Shaping a nanobody against a Burkholderiales lipoprotein

The target is a Burkholderiales lipoprotein with a Yx(FWY)xxD motif, and the sequence used may represent just one domain of it.

Target sequence: MKQSTFAAAFALSFFAAVAAQAQPVMRDGVLADAAGRTLYTFDKDAPGKSNCTGGCLAAWPAYIAKADAAATGEFGLIADTRQWTMNGKPLYYYGGDAKPGDRSGDGQGGVWHAVTSRPVANARPTAKPGGPNPDY

Starting nanobody: QVQLVESGGGLVQAGGSLRLSCAASGSIASINVMGWYRQAPGKQRELVAAISNLGKIVYADSVKGRFTISRDNAKNTVYLQMNSLKPGDTAVYYCNLEFFENKELYDYWGQGTQVTVSS

The site on the target comprises a short helix from Gly55 to Ala59, the strand residues Phe42 and Trp112, and glycine-rich loops that include Lys44, Gly54, Pro61, Tyr94 to Gly96 and Gln108 to Val111. Numbering runs sequentially along each chain, without an antibody scheme. All structures here are predicted, and every outcome is computed from them rather than measured. Each variant is compared with the parent, the best design up to that point.

What does Lys56→Arg do in the binder's CDR2? The lysine rests against target Gly95. The predicted effect is positive, and Arg56 is carried forward. The arginine hydrogen-bonds to the backbone of target Leu57 and Ala58 and packs against Ala58 and Pro61, while binder Leu54 leaves target Tyr94 and binder Val58 leaves target Leu57. The charge is unchanged, so the gain probably comes from the broad guanidinium group, which can donate hydrogen bonds to neighboring carbonyls at the end of a helix.

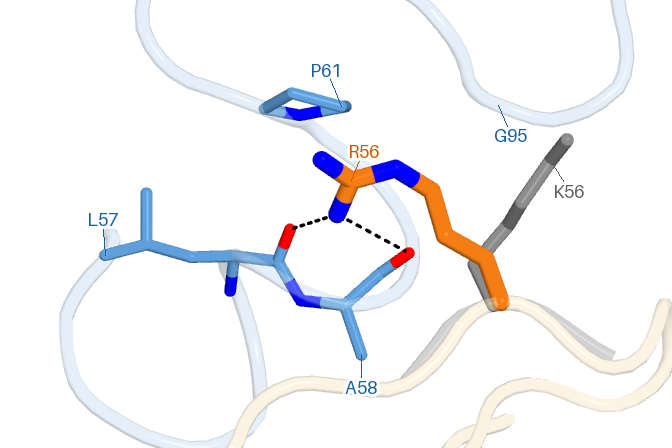
Lys56→Arg beside target Leu57, Ala58, Pro61 and Gly95, with the old side chain gray, the new one orange and the target's residues blue. In every panel, a dashed line is a polar contact in that particular model; some don't hold up in repeat predictions, and the text doesn't count them.

How does the binder respond to Leu54→Gly, also in CDR2? In the parent, the leucine lies against target Gly96. The variant is a poorer predicted binder. Glycine makes no lasting contact, and binder Ser52 loses target Ala58, although binder Phe100 now reaches target Lys44. Removing the side chain may both uncover the target's loop and loosen CDR2.

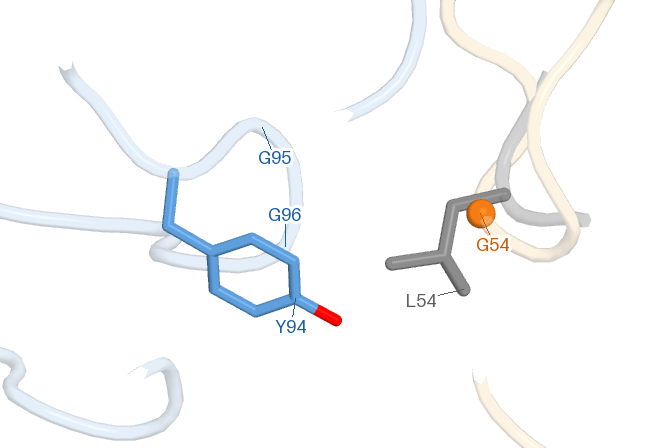
Leu54→Gly near target Tyr94, Gly95 and Gly96.

What follows from pairing Ser52→Glu with Phe100→Ile? The serine sits against target Ala58 and Ala59, and the phenylalanine, in CDR3, against target Phe42 and Val111. The predicted effect is strongly negative, and no reliable binding arrangement emerges. Glutamate may be too long and charged for the alanine surface, and isoleucine may fail to replace a flat ring, but their effects cannot be separated.

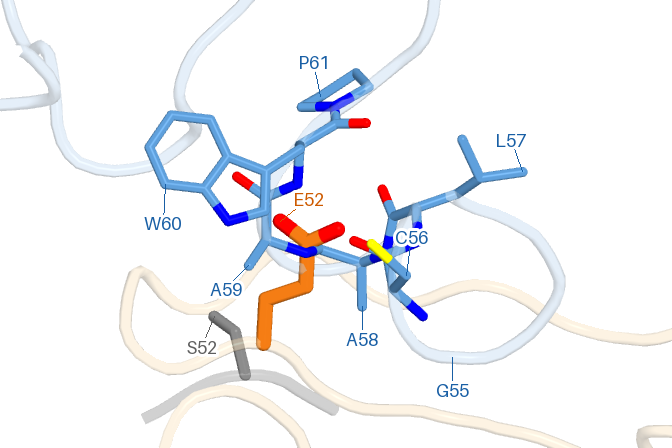
Ser52→Glu near target Gly55 to Pro61, with the variant overlaid on the parent's pose.

What happens with Val58→His in CDR2? The valine touches target Ala58. This is a much poorer predicted binder, with no trustworthy placement on the target. A wider, more polar ring plausibly fits badly where a compact aliphatic group meets the helix.

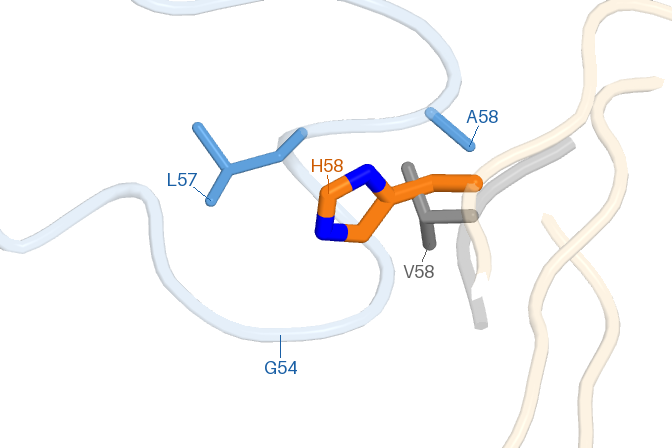
Val58→His beside target Gly54, Leu57 and Ala58.

How do Ser52→Met, Arg56→Leu and Glu98→Thr act together? Ser52 contacts target Ala58 and Ala59, Arg56 bonds to the target helix's backbone, and Glu98 in CDR3 packs on target Cys56 and bonds to its backbone. Their predicted effect is strongly negative. The binder shifts, putting Met52 against target Ala59 and Tyr94, Leu56 against Gly95 and Thr98 against Gly55. Binder Ile31, Val33 and Leu47 lose contacts, while binder Tyr37 gains a hydrogen bond to target Gly54 and binder Glu104 a salt bridge to target Lys44. Losing the bonds from positions 56 and 98 may unseat the helix, though no substitution can be blamed individually.

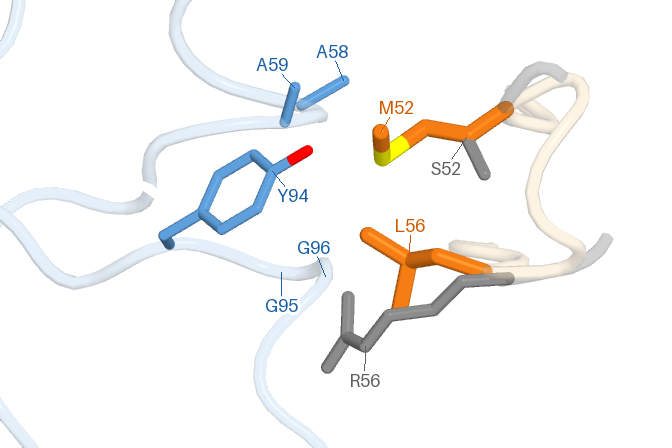
Arg56→Leu and Ser52→Met near target Ala58, Ala59 and Tyr94 to Gly96, with the parent overlaid on the variant's pose.

What comes of Ile31→Asn in CDR1 with Lys103→Gly in CDR3? The isoleucine packs against target Tyr94 and Gln108. The lysine touches target Gly110, and its backbone hydrogen-bonds to target Lys44 and Gly109. The result is a better predicted binder, and both substitutions enter the parent. Asn31 hydrogen-bonds to Tyr94 and Gln108, Gly103 keeps the backbone bonds, and binder Asn102 adds a backbone bond to Gly109, although binder Ser52 loses target Ala58. An amide may suit those polar partners, and glycine may let CDR3 settle closer, but the credit belongs to the pair.

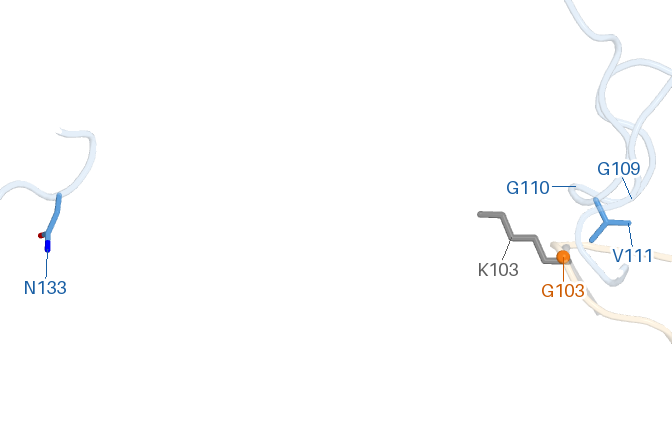
Lys103→Gly beside target Gly109, Gly110, Val111 and Asn133.

What is the effect of Glu98→Asp alone? The glutamate packs against target Cys56. The predicted effect is negative, and large. Aspartate holds no steady contact, and binder Phe100 loses target Cys56 and Trp112. Since the charge is the same, reach is the likely issue: a side chain shorter by one methylene seems to miss the helix and leave the nearby ring less supported.

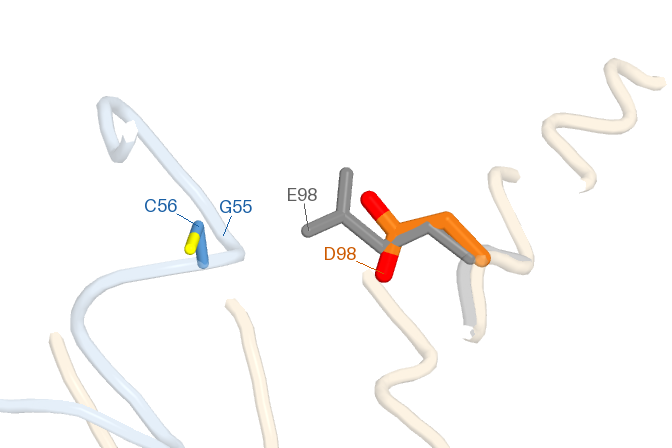
Glu98→Asp near target Gly55 and Cys56.

How does Val58→Tyr fare? The valine still rests on target Ala58. The variant is a far poorer predicted binder and cannot be placed with confidence. Together with histidine, tyrosine suggests that a ring crowds this spot.

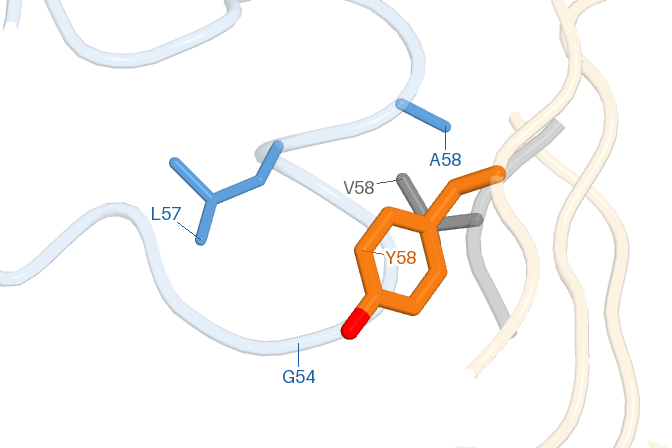
Val58→Tyr beside target Gly54, Leu57 and Ala58.

What does Phe100→Lys do? In this parent, the ring packs among target Phe42, Cys56, Gly109, Val111 and Trp112. The predicted effect is strongly negative, leaving no dependable model of the complex. Lysine would bring a charge into a largely hydrophobic hollow and give up the ring's broad surface, both of which are probably costly.

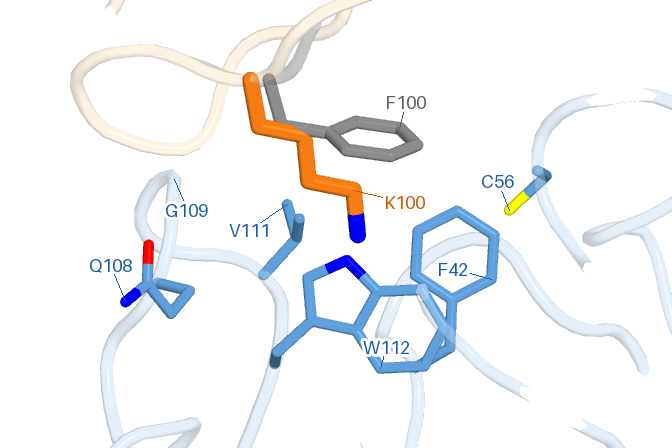
Phe100→Lys among target Phe42, Cys56, Gln108, Gly109, Val111 and Trp112, with the variant overlaid on the parent's pose.

What about Gly103→Tyr? The glycine's backbone bonds to target Lys44 and Gly109. The predicted effect is roughly neutral, so Gly103 stays. Tyrosine keeps those bonds and adds packing on target Gly110, while binder Phe100 and Asn102 lose their contacts with Gly109. The backbone bonds appear with lysine, glycine and tyrosine alike, so this position seems to work mainly through its main chain.

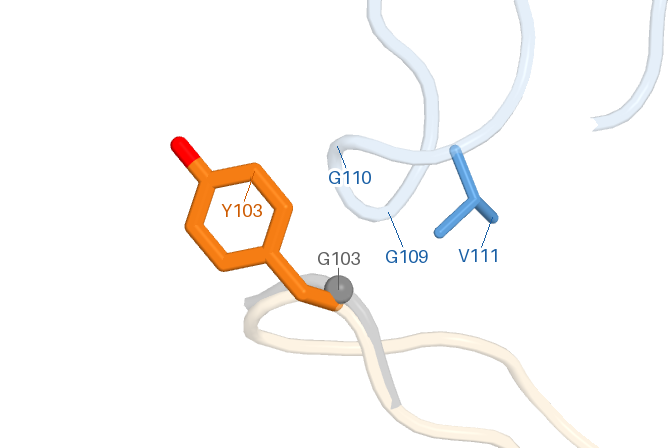
Gly103→Tyr beside target Gly109, Gly110 and Val111.

What results from combining Ala50→Gly, Arg56→Ala and Glu98→Asp? Ala50 touches target Gly55, Arg56 bonds to target Leu57 and Ala58, and Glu98 touches target Cys56. The combination is a much poorer predicted binder, with no convincing docked arrangement. All three shorten side chains that meet the helix. Asp98 is very damaging by itself, so this variant says little about the other two.

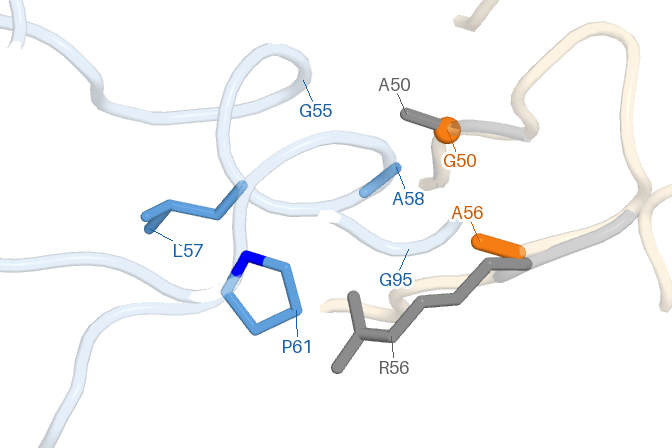
Arg56→Ala and Ala50→Gly near target Gly55, Leu57, Ala58, Pro61 and Gly95, with the variant overlaid on the parent's pose.

How do Ala29→Pro, Ser30→Arg and Val58→Ile compare with the parent? The two CDR1 residues have no regular contact with the target, and the valine touches target Ala58. Predicted binding is about unchanged, and none is kept. Pro29 and Arg30 also stay clear of the target, while Ile58 reaches target Leu57 as well as Ala58. Binder Glu104 gains a salt bridge to target Lys44, and binder Asn31 loses its bond to target Tyr94. Isoleucine appears to fit, with no net gain in this company.

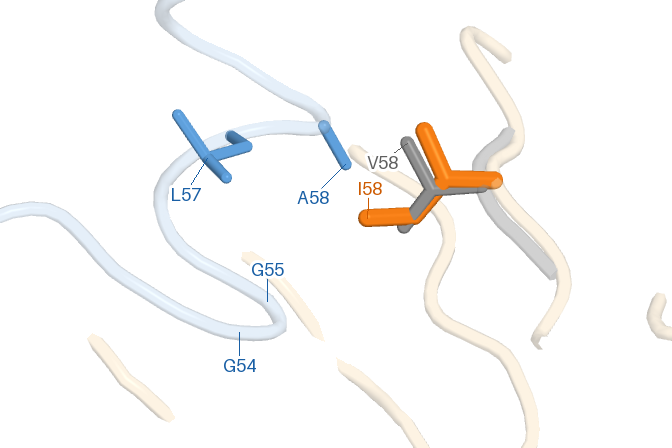
Val58→Ile beside target Gly54, Gly55, Leu57 and Ala58.

What happens with Phe100→His? The phenylalanine occupies the hollow lined by target Phe42, Cys56, Gly109, Val111 and Trp112. The predicted effect is negative, though milder than with lysine. Histidine keeps Phe42, Gly109 and Val111 but loses Cys56 and Trp112, and binder Asn31 drops its bond to target Tyr94. A smaller, more polar ring probably fills the hollow only in part.

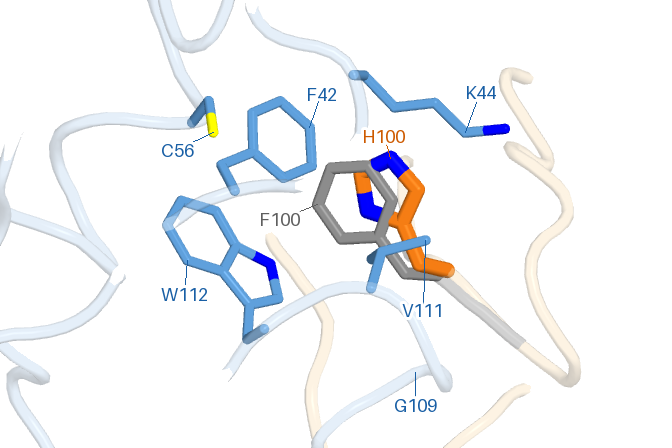
Phe100→His among target Phe42, Lys44, Cys56, Gly109, Val111 and Trp112.

What do Ala50→Ser, Val58→Tyr and Glu101→His do as a set? Ala50 rests on target Gly55, Val58 rests on target Ala58, and Glu101 only grazes target Gly109. They give a far poorer predicted binder whose position on the target is uncertain. Tyr58 does much the same alone and could account for this, leaving the other substitutions unjudged.

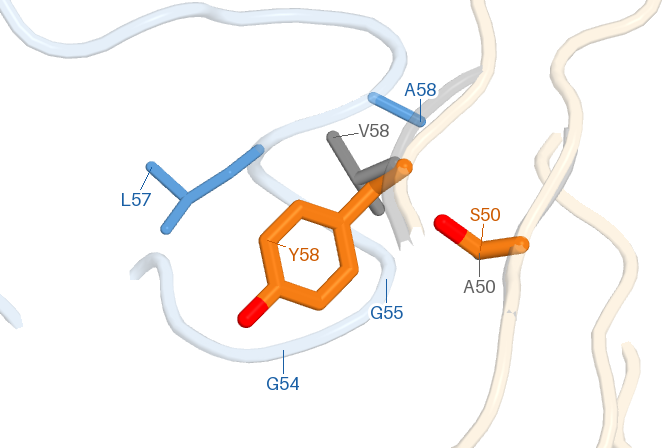
Val58→Tyr and Ala50→Ser near target Gly54, Gly55, Leu57 and Ala58, with the variant overlaid on the parent's pose.

How does Val58→Ile behave alongside Glu101→Ala and Leu105→Met? Val58 contacts target Ala58, Glu101 brushes target Gly109, and Leu105 has no consistent partner. The predicted effect is positive, and all three are carried forward. Ile58 packs on target Leu57 and Ala58, Ala101 still skims Gly109, and Met105 lightly touches target Phe42 and Lys44. Binder Glu104 forms a salt bridge with Lys44, while binder Asn31 loses its bond to Tyr94 and binder Phe100 loses Gly109. The isoleucine packing and the salt bridge also occur in the neutral variant with Pro29 and Arg30, so the contacts do not fully explain the gain.

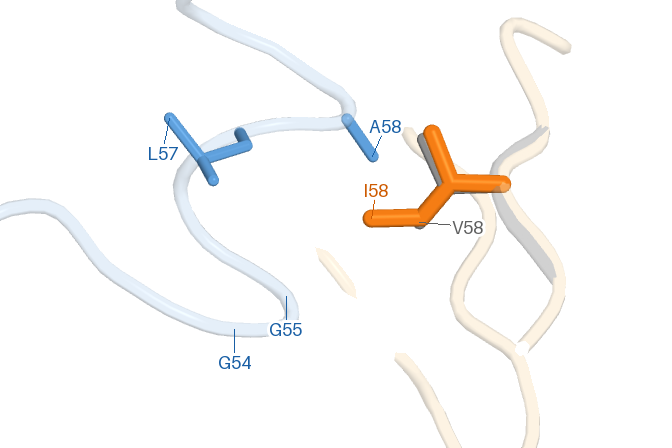
Val58→Ile beside target Gly54, Gly55, Leu57 and Ala58, with the parent overlaid on the variant's pose.

What follows from Ile58→Phe? The isoleucine lies against target Leu57 and Ala58. The variant is a much poorer predicted binder. The nanobody shifts, Phe58 scarcely reaches Ala58, and binder Ala50 comes away from target Gly55. Phenylalanine is nonpolar yet fares badly like histidine and tyrosine, which points to ring size and shape as the shared problem.

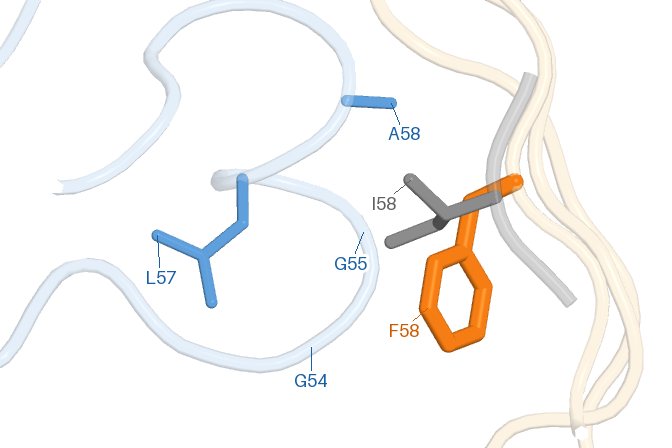
Ile58→Phe beside target Gly54, Gly55, Leu57 and Ala58.

What does Tyr106→Phe do in CDR3? The tyrosine makes no sustained contact with the target. The predicted effect is neutral, and Tyr106 stays. Phenylalanine also remains out of contact, so the hydroxyl probably contributes little to the interface.

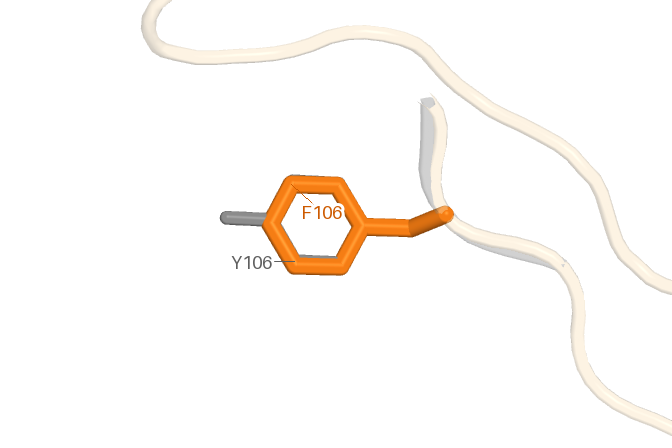
Tyr106→Phe, with the parent overlaid on the variant's pose and no target residue near enough to draw.

The best design overall carries Ile31→Asn, Lys56→Arg, Val58→Ile, Glu101→Ala, Lys103→Gly and Leu105→Met. It is a far better predicted binder than the starting nanobody, and its interface is modelled with confidence.

Final nanobody: QVQLVESGGGLVQAGGSLRLSCAASGSIASNNVMGWYRQAPGKQRELVAAISNLGRIIYADSVKGRFTISRDNAKNTVYLQMNSLKPGDTAVYYCNLEFFANGEMYDYWGQGTQVTVSS

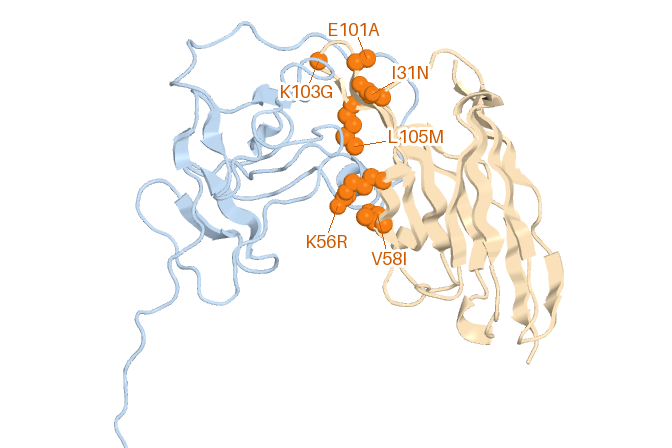
The whole final complex, with the target pale blue, the binder pale orange and the side chains that differ from the start shown as orange spheres.

The predictions favor a binder that fits closely around the target's short helix. At binder position 56 they favor arginine, bonding to the backbone of target Leu57 and Ala58. Position 58 suits valine or isoleucine, and position 98 favors glutamate, long enough to reach target Cys56. Binder Val33, Tyr37, Leu47, Ala50 and Ser52 complete this surface against target Gly54, Gly55 and Ala59, though none is varied alone.

Beside the helix, the predictions favor phenylalanine at binder position 100, against target Phe42, Cys56, Val111 and Trp112. Position 103 supplies backbone bonds to target Lys44 and Gly109 and tolerates different side chains. Binder Asn31 and Glu104 offer polar partners to target Gln108 and Lys44, with their individual worth unresolved. The substitutions to avoid, on these predictions, are rings at binder position 58, aspartate at 98, lysine or histidine at 100, and glycine at 54.